Editing a nanobody against a Costars domain protein

Our target was a Costars domain-containing protein from the diatom Skeletonema marinoi, possibly just one domain of it. The binder was a 116-residue nanobody. All structures and binding outcomes here were predicted by computer, and none was measured.

Target sequence: MIMSNSASIVNEVEERLNNEIEQLKKDIWRVGDPEKPQVAFGELFDDEQTQQHYEGLAATLKAAKKRGIVTYKSPILLKGAHDKVMVNLVDTSPQGESETTTNGVSSSKE

Starting nanobody: EVQLVESGGGLVQAGGSLRLFCAASGFTLEFDDVAWLRQAPGKRREWVALIEDDGDLHYADSVKDRFTISRDNAKNTVSLQMNSLKPEDTAIYFCARQNSRGDDLWGQGTQVTVSS

Co-folded model of the target and the binder:
Amino acid sequence: MIMSNSASIVNEVEERLNNEIEQLKKDIWRVGDPEKPQVAFGELFDDEQTQQHYEGLAATLKAAKKRGIVTYKSPILLKGAHDKVMVNLVDTSPQGESETTTNGVSSSKE
Amino acid sequence: EVQLVESGGGLVQAGGSLRLFCAASGFTLEFDDVAWLRQAPGKRREWVALIEDDGDLHYADSVKDRFTISRDNAKNTVSLQMNSLKPEDTAIYFCARQNSRGDDLWGQGTQVTVSS
Repeated sequence: MIMSNSASIVNEVEERLNNEIEQLKKDIWRVGDPEKPQVAFGELFDDEQTQQHYEGLAATLKAAKKRGIVTYKSPILLKGAHDKVMVNLVDTSPQGESETTTNGVSSSKE
Repeated sequence: EVQLVESGGGLVQAGGSLRLFCAASGFTLEFDDVAWLRQAPGKRREWVALIEDDGDLHYADSVKDRFTISRDNAKNTVSLQMNSLKPEDTAIYFCARQNSRGDDLWGQGTQVTVSS
């Protein structure tokens, strides 16, 4: 950590992404189906609160998909073309990591 | 001004080949996700192929083994080689790029017509 400014910058970027992904879970429940956590990409994108939470929703969704946190049946989400693609929240996230982080330190070495 | 411009479309007989090009001006494509989509008459625009910023490739099932997407960083282009063309491949083909911030940029499209 101290030995590299690059490691510190990486930790800050990962922490911001982690925070966006946690917000993404909340927004999928809020905007989507009240009985199961799914929402059309276009509905999520067009929601005014959602637009305030992310620098780029499609980029956050790509990262969440790579982590197994969401699924959707398209390799890319382009507004206009993929508005009806359903985004599903997968119940795989550990609950404790974001609650107990005191410094926002990267927790994964593996 | 930033732009994507498609080229290489035209009329071709079934079983033939075409190569489409997507050229960027005003920015470099090297670190962006670049996709080809197509829109047939009376149909929705559908995804065809993707080359991710890290080089990972993805294809729609309908074009697998017939189409190849590739990136040429020296020319700042992405291309789509289309082999064994069928009449159902007839469409306007669009190139689109999504950068790491999630911003979309679209070309104007190039017509591909496959006659039987």

Both chains are numbered sequentially, without an antibody numbering scheme. The site on the target included helical residues F45, L57, A58, A59, K62 and K66, and loop residues E55, G56, S74 through K79, A81 and H82.

At the outset, the nanobody's D33, E52 and D53 formed salt bridges with target K62, while its framework, CDR2 and CDR3 lay against the loop carrying target P75, I76 and L78. Each step was made on, and compared with, the best design up to then, which we will call the parent sequence.

Step 1. We begin with A96→L in CDR3, which was expected to reduce affinity sharply. The alanine had rested against target L78, and with leucine there the model could not place the nanobody reliably. Leucine suits a nonpolar neighbour, so the likely trouble was lack of room. The parent sequence stayed.

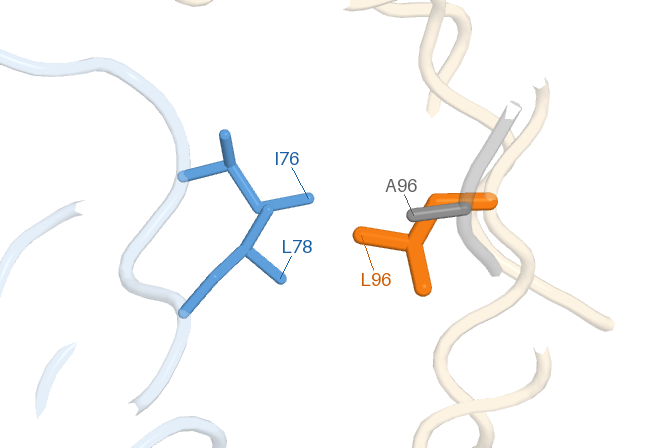
A96→L is shown near target I76 and L78, with the old side chain gray, the new one orange and target residues blue. These views use one predicted model apiece and draw its polar contacts as dashes; the description keeps to bonds found in a majority of the models.

Step 2. A large loss of affinity was predicted for S100→A/D104→W, both in CDR3. S100 had only grazed target A59, whereas D104 lay against target L78 and hydrogen-bonded to the backbone of K79. The variant found no dependable binding position. Tryptophan may have been too bulky, though the two edits could not be separated.

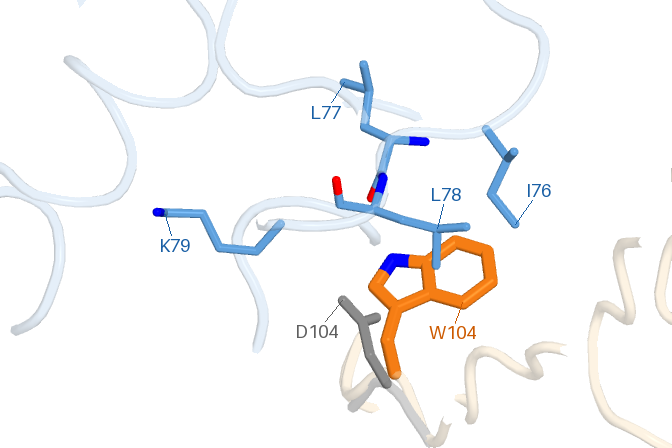
D104→W, with the variant laid onto the earlier design's pose, is shown beside target I76, L77, L78 and K79.

Step 3. D104→Q alone was expected to reduce affinity greatly. Glutamine still met target L78, but its hydrogen bond went to the backbone of target L77 instead of K79, and the nanobody's A96 lost touch with L78. A longer polar side chain may have fitted this spot poorly, but these contact changes do not explain so large a drop.

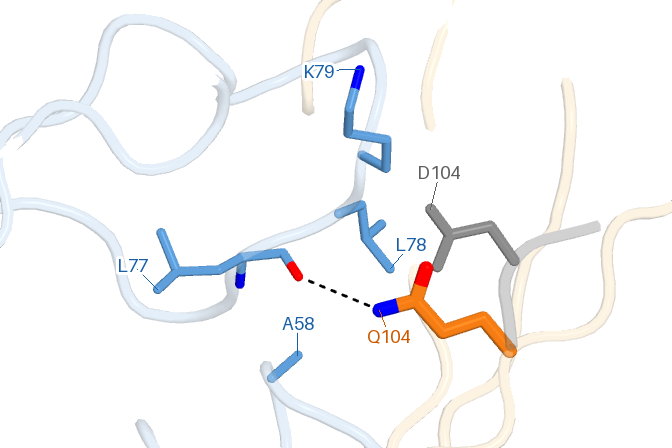
D104→Q is shown with target A58, L77, L78 and K79.

Step 4. L50→V/G102→S, in CDR2 and CDR3, was expected to enhance affinity and became the parent sequence. Valine kept leucine's contacts with target P75 and I76. G102 had brushed target A59, and serine made no consistent contact. Elsewhere, the nanobody's A35 now reached target I76, and its Q98 reached L78. Perhaps the smaller valine let the target loop settle closer, although neither edit was tested alone.

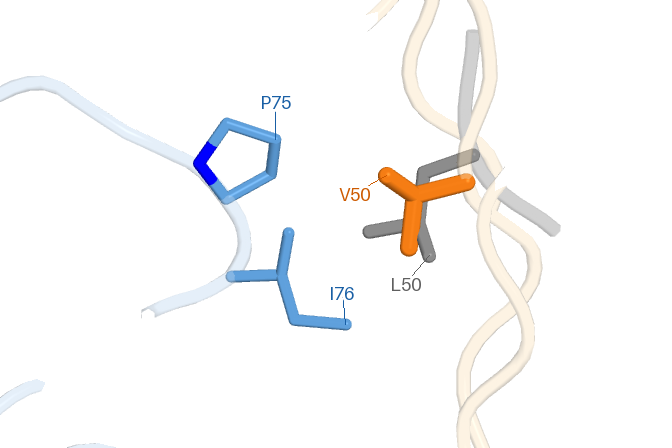
L50→V is shown against target P75 and I76.

Step 5. With Q98→L/S100→I in CDR3, predicted affinity fell steeply. Q98 had lain against target I76 and L78 while hydrogen-bonding to the L77 backbone, and S100 had skimmed target E55, G56 and A59. No reliable complex emerged. Leucine cannot make that side-chain hydrogen bond, which is one possible cause; the added bulk of isoleucine is another.

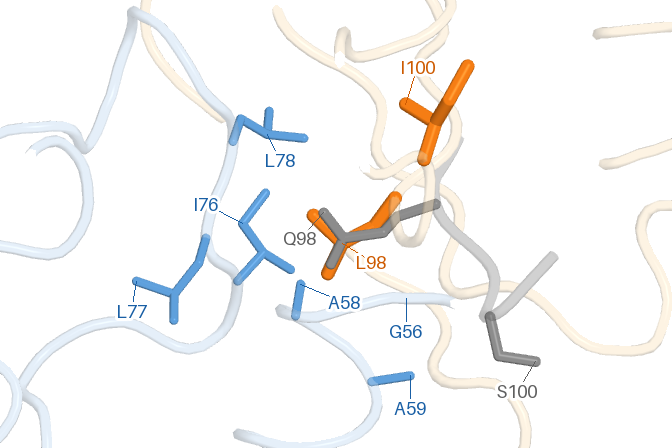
Q98→L/S100→I is shown among target G56, A58, A59, I76, L77 and L78.

Step 6. E52→D/S100→L, in CDR2 and CDR3, was expected to reduce affinity substantially. E52 had been bridging to target K62 and K66, but the shorter aspartate only grazed P75. L100 settled against target A59, and the nanobody's W47 gained target H82. Meanwhile, its Q98 lost target L78 and its D104 lost the hydrogen bond to K79. This suggested a shifted fit, attributable to neither edit in particular.

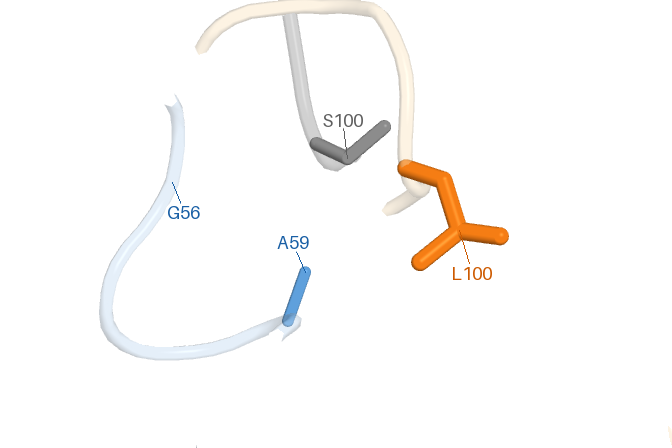
S100→L is shown next to target G56 and A59.

Step 7. For V50→F in CDR2, the prediction was much weaker binding. Valine had sat against target P75 and I76, and phenylalanine left the model without a convincing arrangement. Since leucine and valine had both fitted, the aromatic ring probably needed more space than this patch offered.

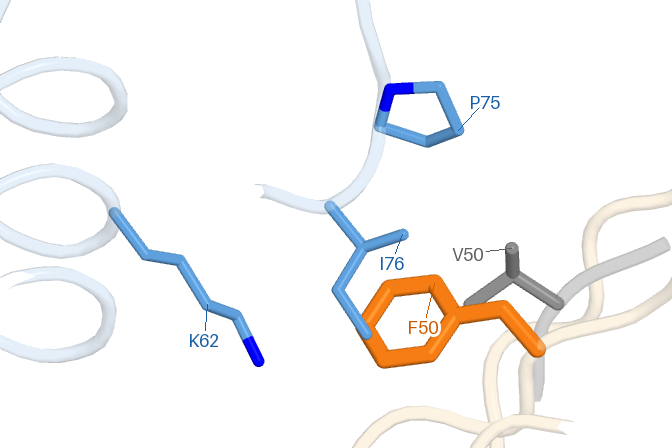
V50→F is shown with target K62, P75 and I76.

Step 8. D33→N/D54→N, in CDR1 and CDR2, was expected to reduce affinity by a wide margin. D33's salt bridge to target K62 became a hydrogen bond, and D54's bridge to target K66 dwindled to a glancing contact. The nanobody's W47 gained target H82, while its D104 lost the bond to K79. Asparagine keeps roughly the shape of aspartate without the charge, so attraction to the lysines probably mattered at one or both positions.

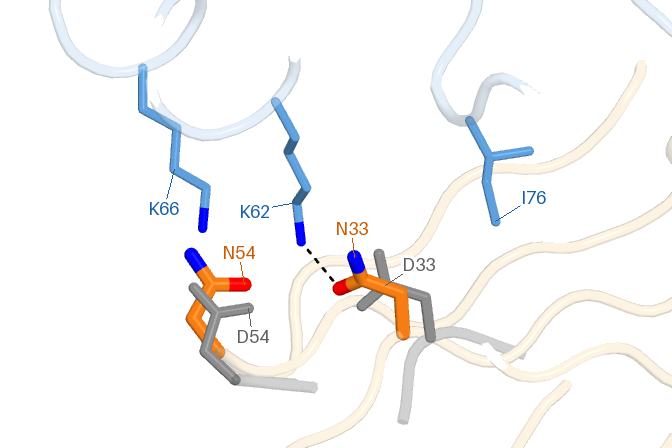
D33→N/D54→N is shown with target K62, K66 and I76.

Step 9. Far lower affinity was expected from S100→D/D104→H in CDR3. D100 scarcely reached target A59. H104 lay against target L78 and K79 without the former backbone hydrogen bond, and the nanobody's Q98 slipped off L78. The ring may have fitted awkwardly, or the new charge may have been unwelcome near target E55.

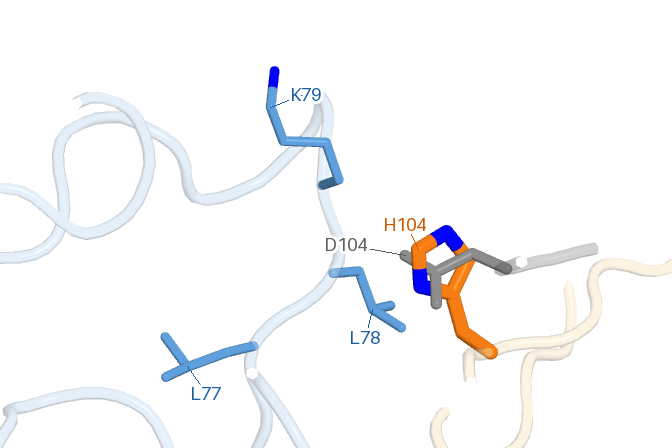
D104→H is shown beside target L77, L78 and K79.

Step 10. A35→I/Q98→V, in CDR1 and CDR3, was expected to reduce affinity severely. Both original residues had touched target I76, and Q98 also contacted L78 and bonded to the L77 backbone. The variant could not be positioned with any certainty. Crowding at position 35 and the loss of glutamine's hydrogen bond were both plausible reasons.

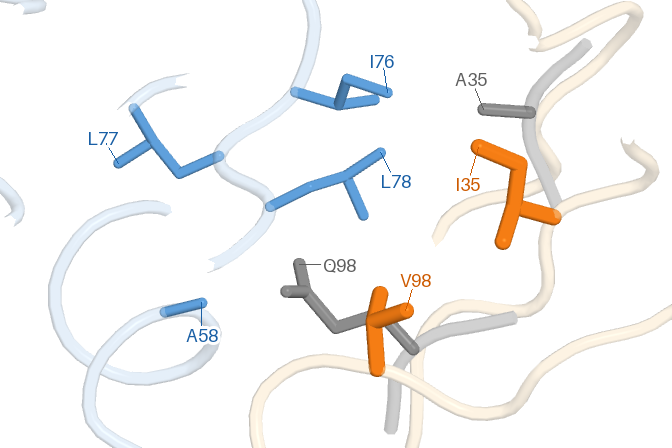
A35→I/Q98→V is shown among target A58, I76, L77 and L78.

Step 11. Predicted affinity dropped heavily with D33→N/S100→R, in CDR1 and CDR3. Where serine had made only faint contacts, arginine formed a salt bridge with target E20, lay against A59 and made a backbone-to-backbone hydrogen bond with G56. N33, however, gave up the bridge to target K62 and only brushed K62 and I76. The new contacts may have failed to repay that loss, or arginine may have carried its own cost.

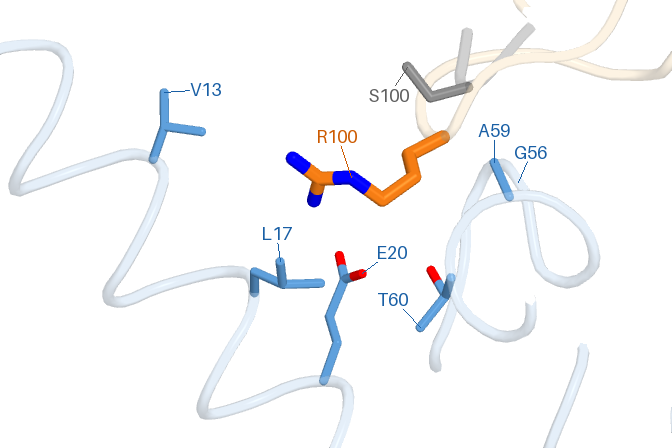
S100→R is shown with target V13, L17, E20, G56, A59 and T60.

Step 12. E52→L in CDR2 was expected to leave affinity about the same, and the parent sequence was kept. The salt bridges to target K62 and K66 both vanished, and leucine just grazed P75. Neighbouring nanobody aspartates may have been enough to satisfy the lysines. Losing these bridges was therefore unlikely to be the whole explanation for step 6.

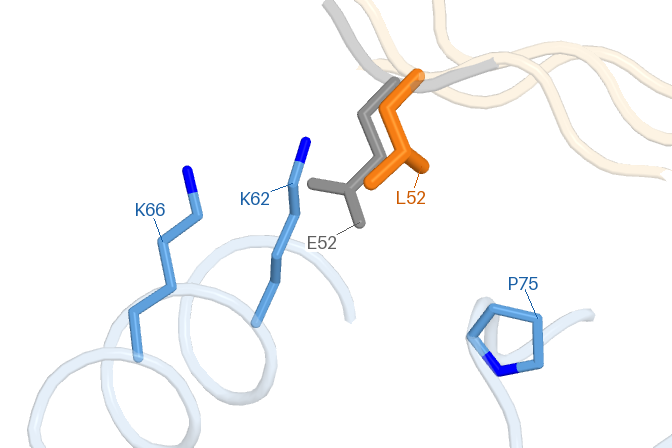
E52→L is shown near target K62, K66 and P75.

Step 13. D104→V in CDR3 was expected to enhance affinity, and it was carried into the parent sequence. Valine kept the contact with target L78 and gave up the hydrogen bond to K79. The nanobody's S102 now lay against target G56 and hydrogen-bonded to the backbones of L57 and A58, although its A96 lost target L78 and its Q98 lost I76. A compact nonpolar side chain apparently suited L78 better than aspartate or glutamine, and may have let CDR3 settle against the helix.

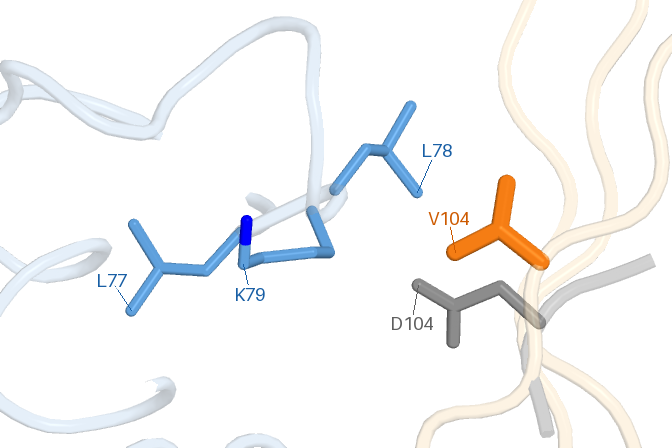
D104→V is shown beside target L77, L78 and K79.

Step 14. A major fall in affinity was expected for R101→E/S102→L in CDR3. R101 had been only lightly touching target E55 and G56, while S102 contacted G56 and A58 and bonded to the L57 and A58 backbones. The model gave no trustworthy complex. Leucine removed the serine hydroxyl, and glutamate put a negative charge near target E55; either might have been responsible.

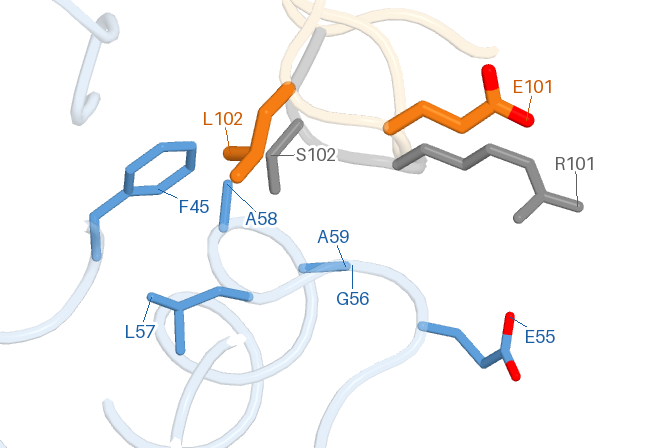
R101→E/S102→L is shown with target F45, E55, G56, L57, A58 and A59.

Step 15. D54→Y/S102→M, in CDR2 and CDR3, was also expected to reduce affinity markedly. Tyrosine lost the salt bridge to target K66 and found no lasting partner. Methionine touched target A58 but lacked serine's hydrogen bonds. The nanobody's Q98 regained target I76, which apparently did not compensate for those polar losses.

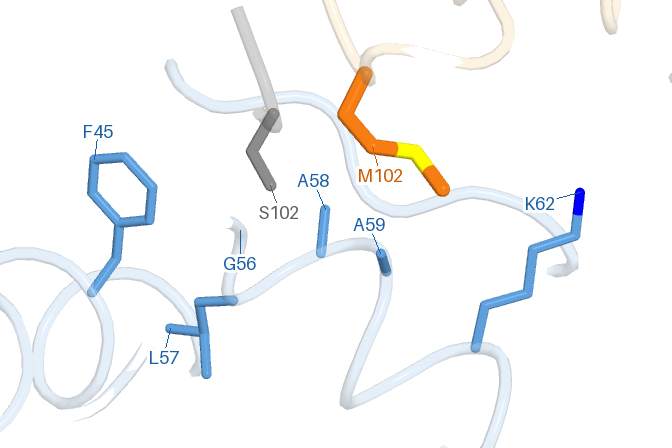
S102→M is shown with target F45, G56, L57, A58, A59 and K62.

Step 16. D54→T/S102→G gave far weaker predicted binding. T54 scarcely reached target K66, and G102 only skimmed target F45 and A58, without the hydrogen bonds. Again the nanobody's Q98 recovered target I76. Glycine adds no bulk, so missing interactions or extra loop flexibility seemed likelier causes than crowding.

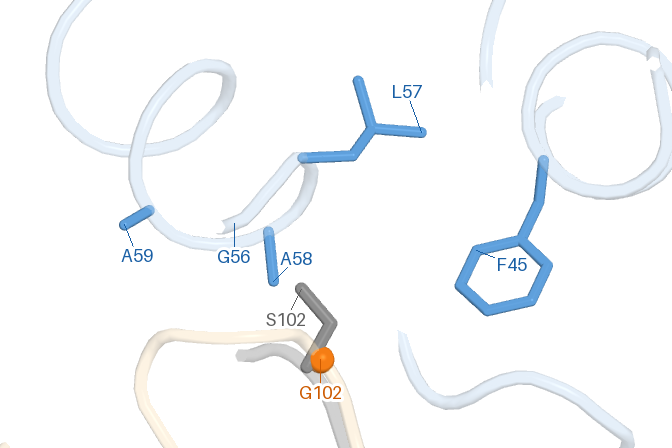
S102→G is shown with target F45, G56, L57, A58 and A59.

Step 17. V50→F/E52→Y in CDR2 was expected to reduce affinity drastically. Aromatic rings replaced the valine against target P75 and I76 and the glutamate bridging to K62 and K66, and no reliable placement was found. Phenylalanine alone had done the same in step 7, so it may well have been sufficient here.

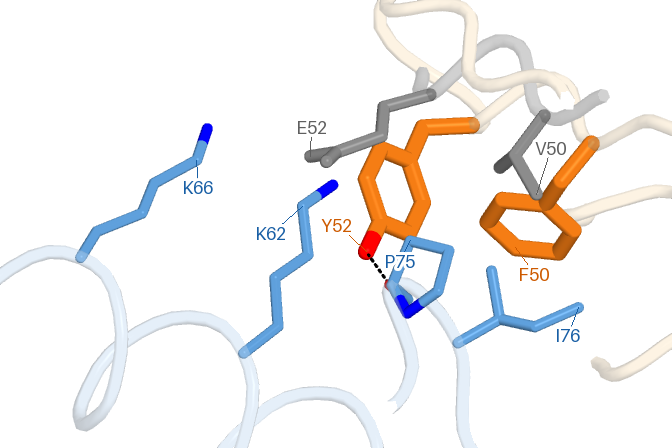
V50→F/E52→Y is shown with target K62, K66, P75 and I76.

Step 18. The expected affinity was much lower after D33→Y/D56→S, in CDR1 and CDR2. These aspartates had paired with target K62 and K66 respectively, and the variant had no well-defined binding position. Lost charge was a plausible cause, as in the other steps that changed D33, though tyrosine's size may have contributed.

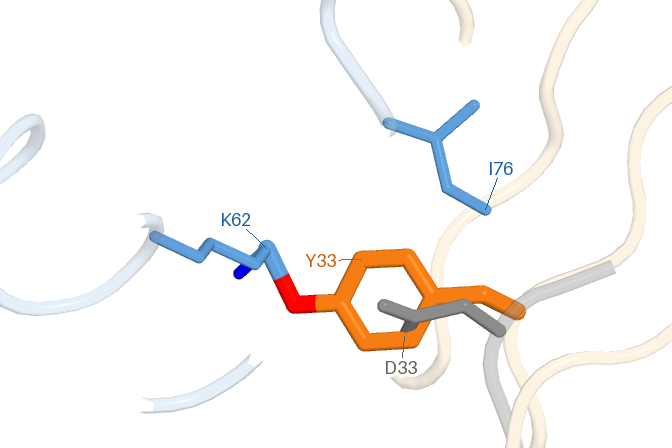
D33→Y is shown near target K62 and I76.

Step 19. D53→V/D54→T in CDR2 was expected to reduce affinity, plainly but less severely. The salt bridges to target K62 and K66 were lost, and neither new residue held a contact. Step 16 shared D54→T and fared far worse, which hints that the nanobody's S102 mattered more than its D53.

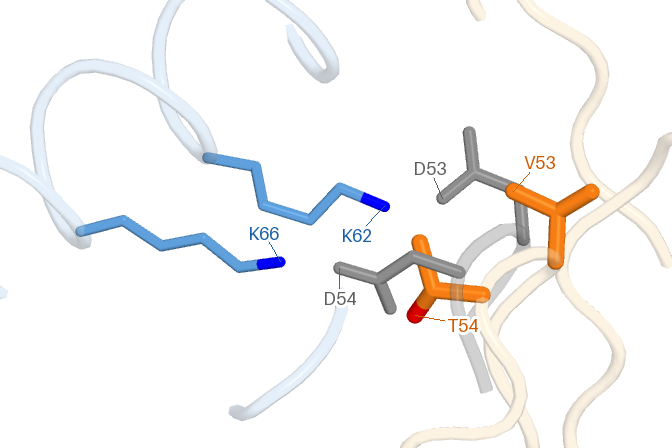
D53→V/D54→T is shown with target K62 and K66.

The best design overall came from step 13 and carried L50→V/G102→S/D104→V. It was expected to bind far better than the starting nanobody, and its interface was predicted with confidence.

Final nanobody: EVQLVESGGGLVQAGGSLRLFCAASGFTLEFDDVAWLRQAPGKRREWVAVIEDDGDLHYADSVKDRFTISRDNAKNTVSLQMNSLKPEDTAIYFCARQNSRSDVLWGQGTQVTVSS

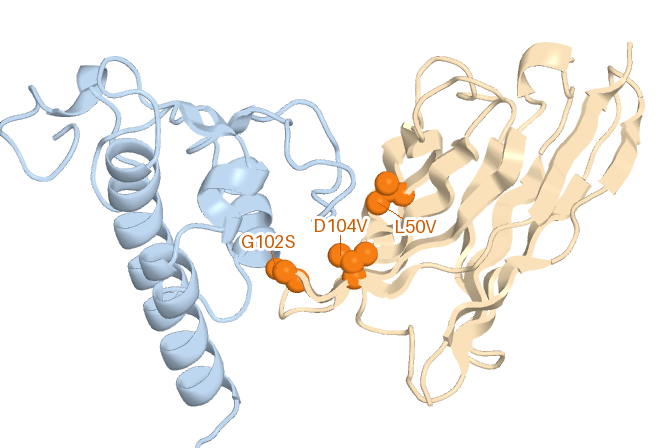
The whole final complex is shown with the target pale blue, the binder pale orange and side chains that differ from the start as orange spheres.

So what did this target want from a binder? Against its P75, I76 and L78, the predictions favored a close nonpolar fit, with valine at nanobody positions 50 and 104 alongside A35, L37, W47, H58 and W106. They favored polar side chains facing the target's exposed backbone: nanobody Q98 for target L77, and nanobody S102 for target L57 and A58. They also favored the nanobody's aspartates, with D33 and D53 facing target K62 and D54 and D56 facing target K66, while its E52 could give way to leucine. The evidence for Q98, S102 and those aspartates came from paired edits, so their individual weights remain uncertain.

The predictions argued against phenylalanine at nanobody position 50, leucine at 96 and glutamine at 104, and against stripping away the aspartates. Rings at 104 and replacements for S100 also fared poorly, though always in company with another edit.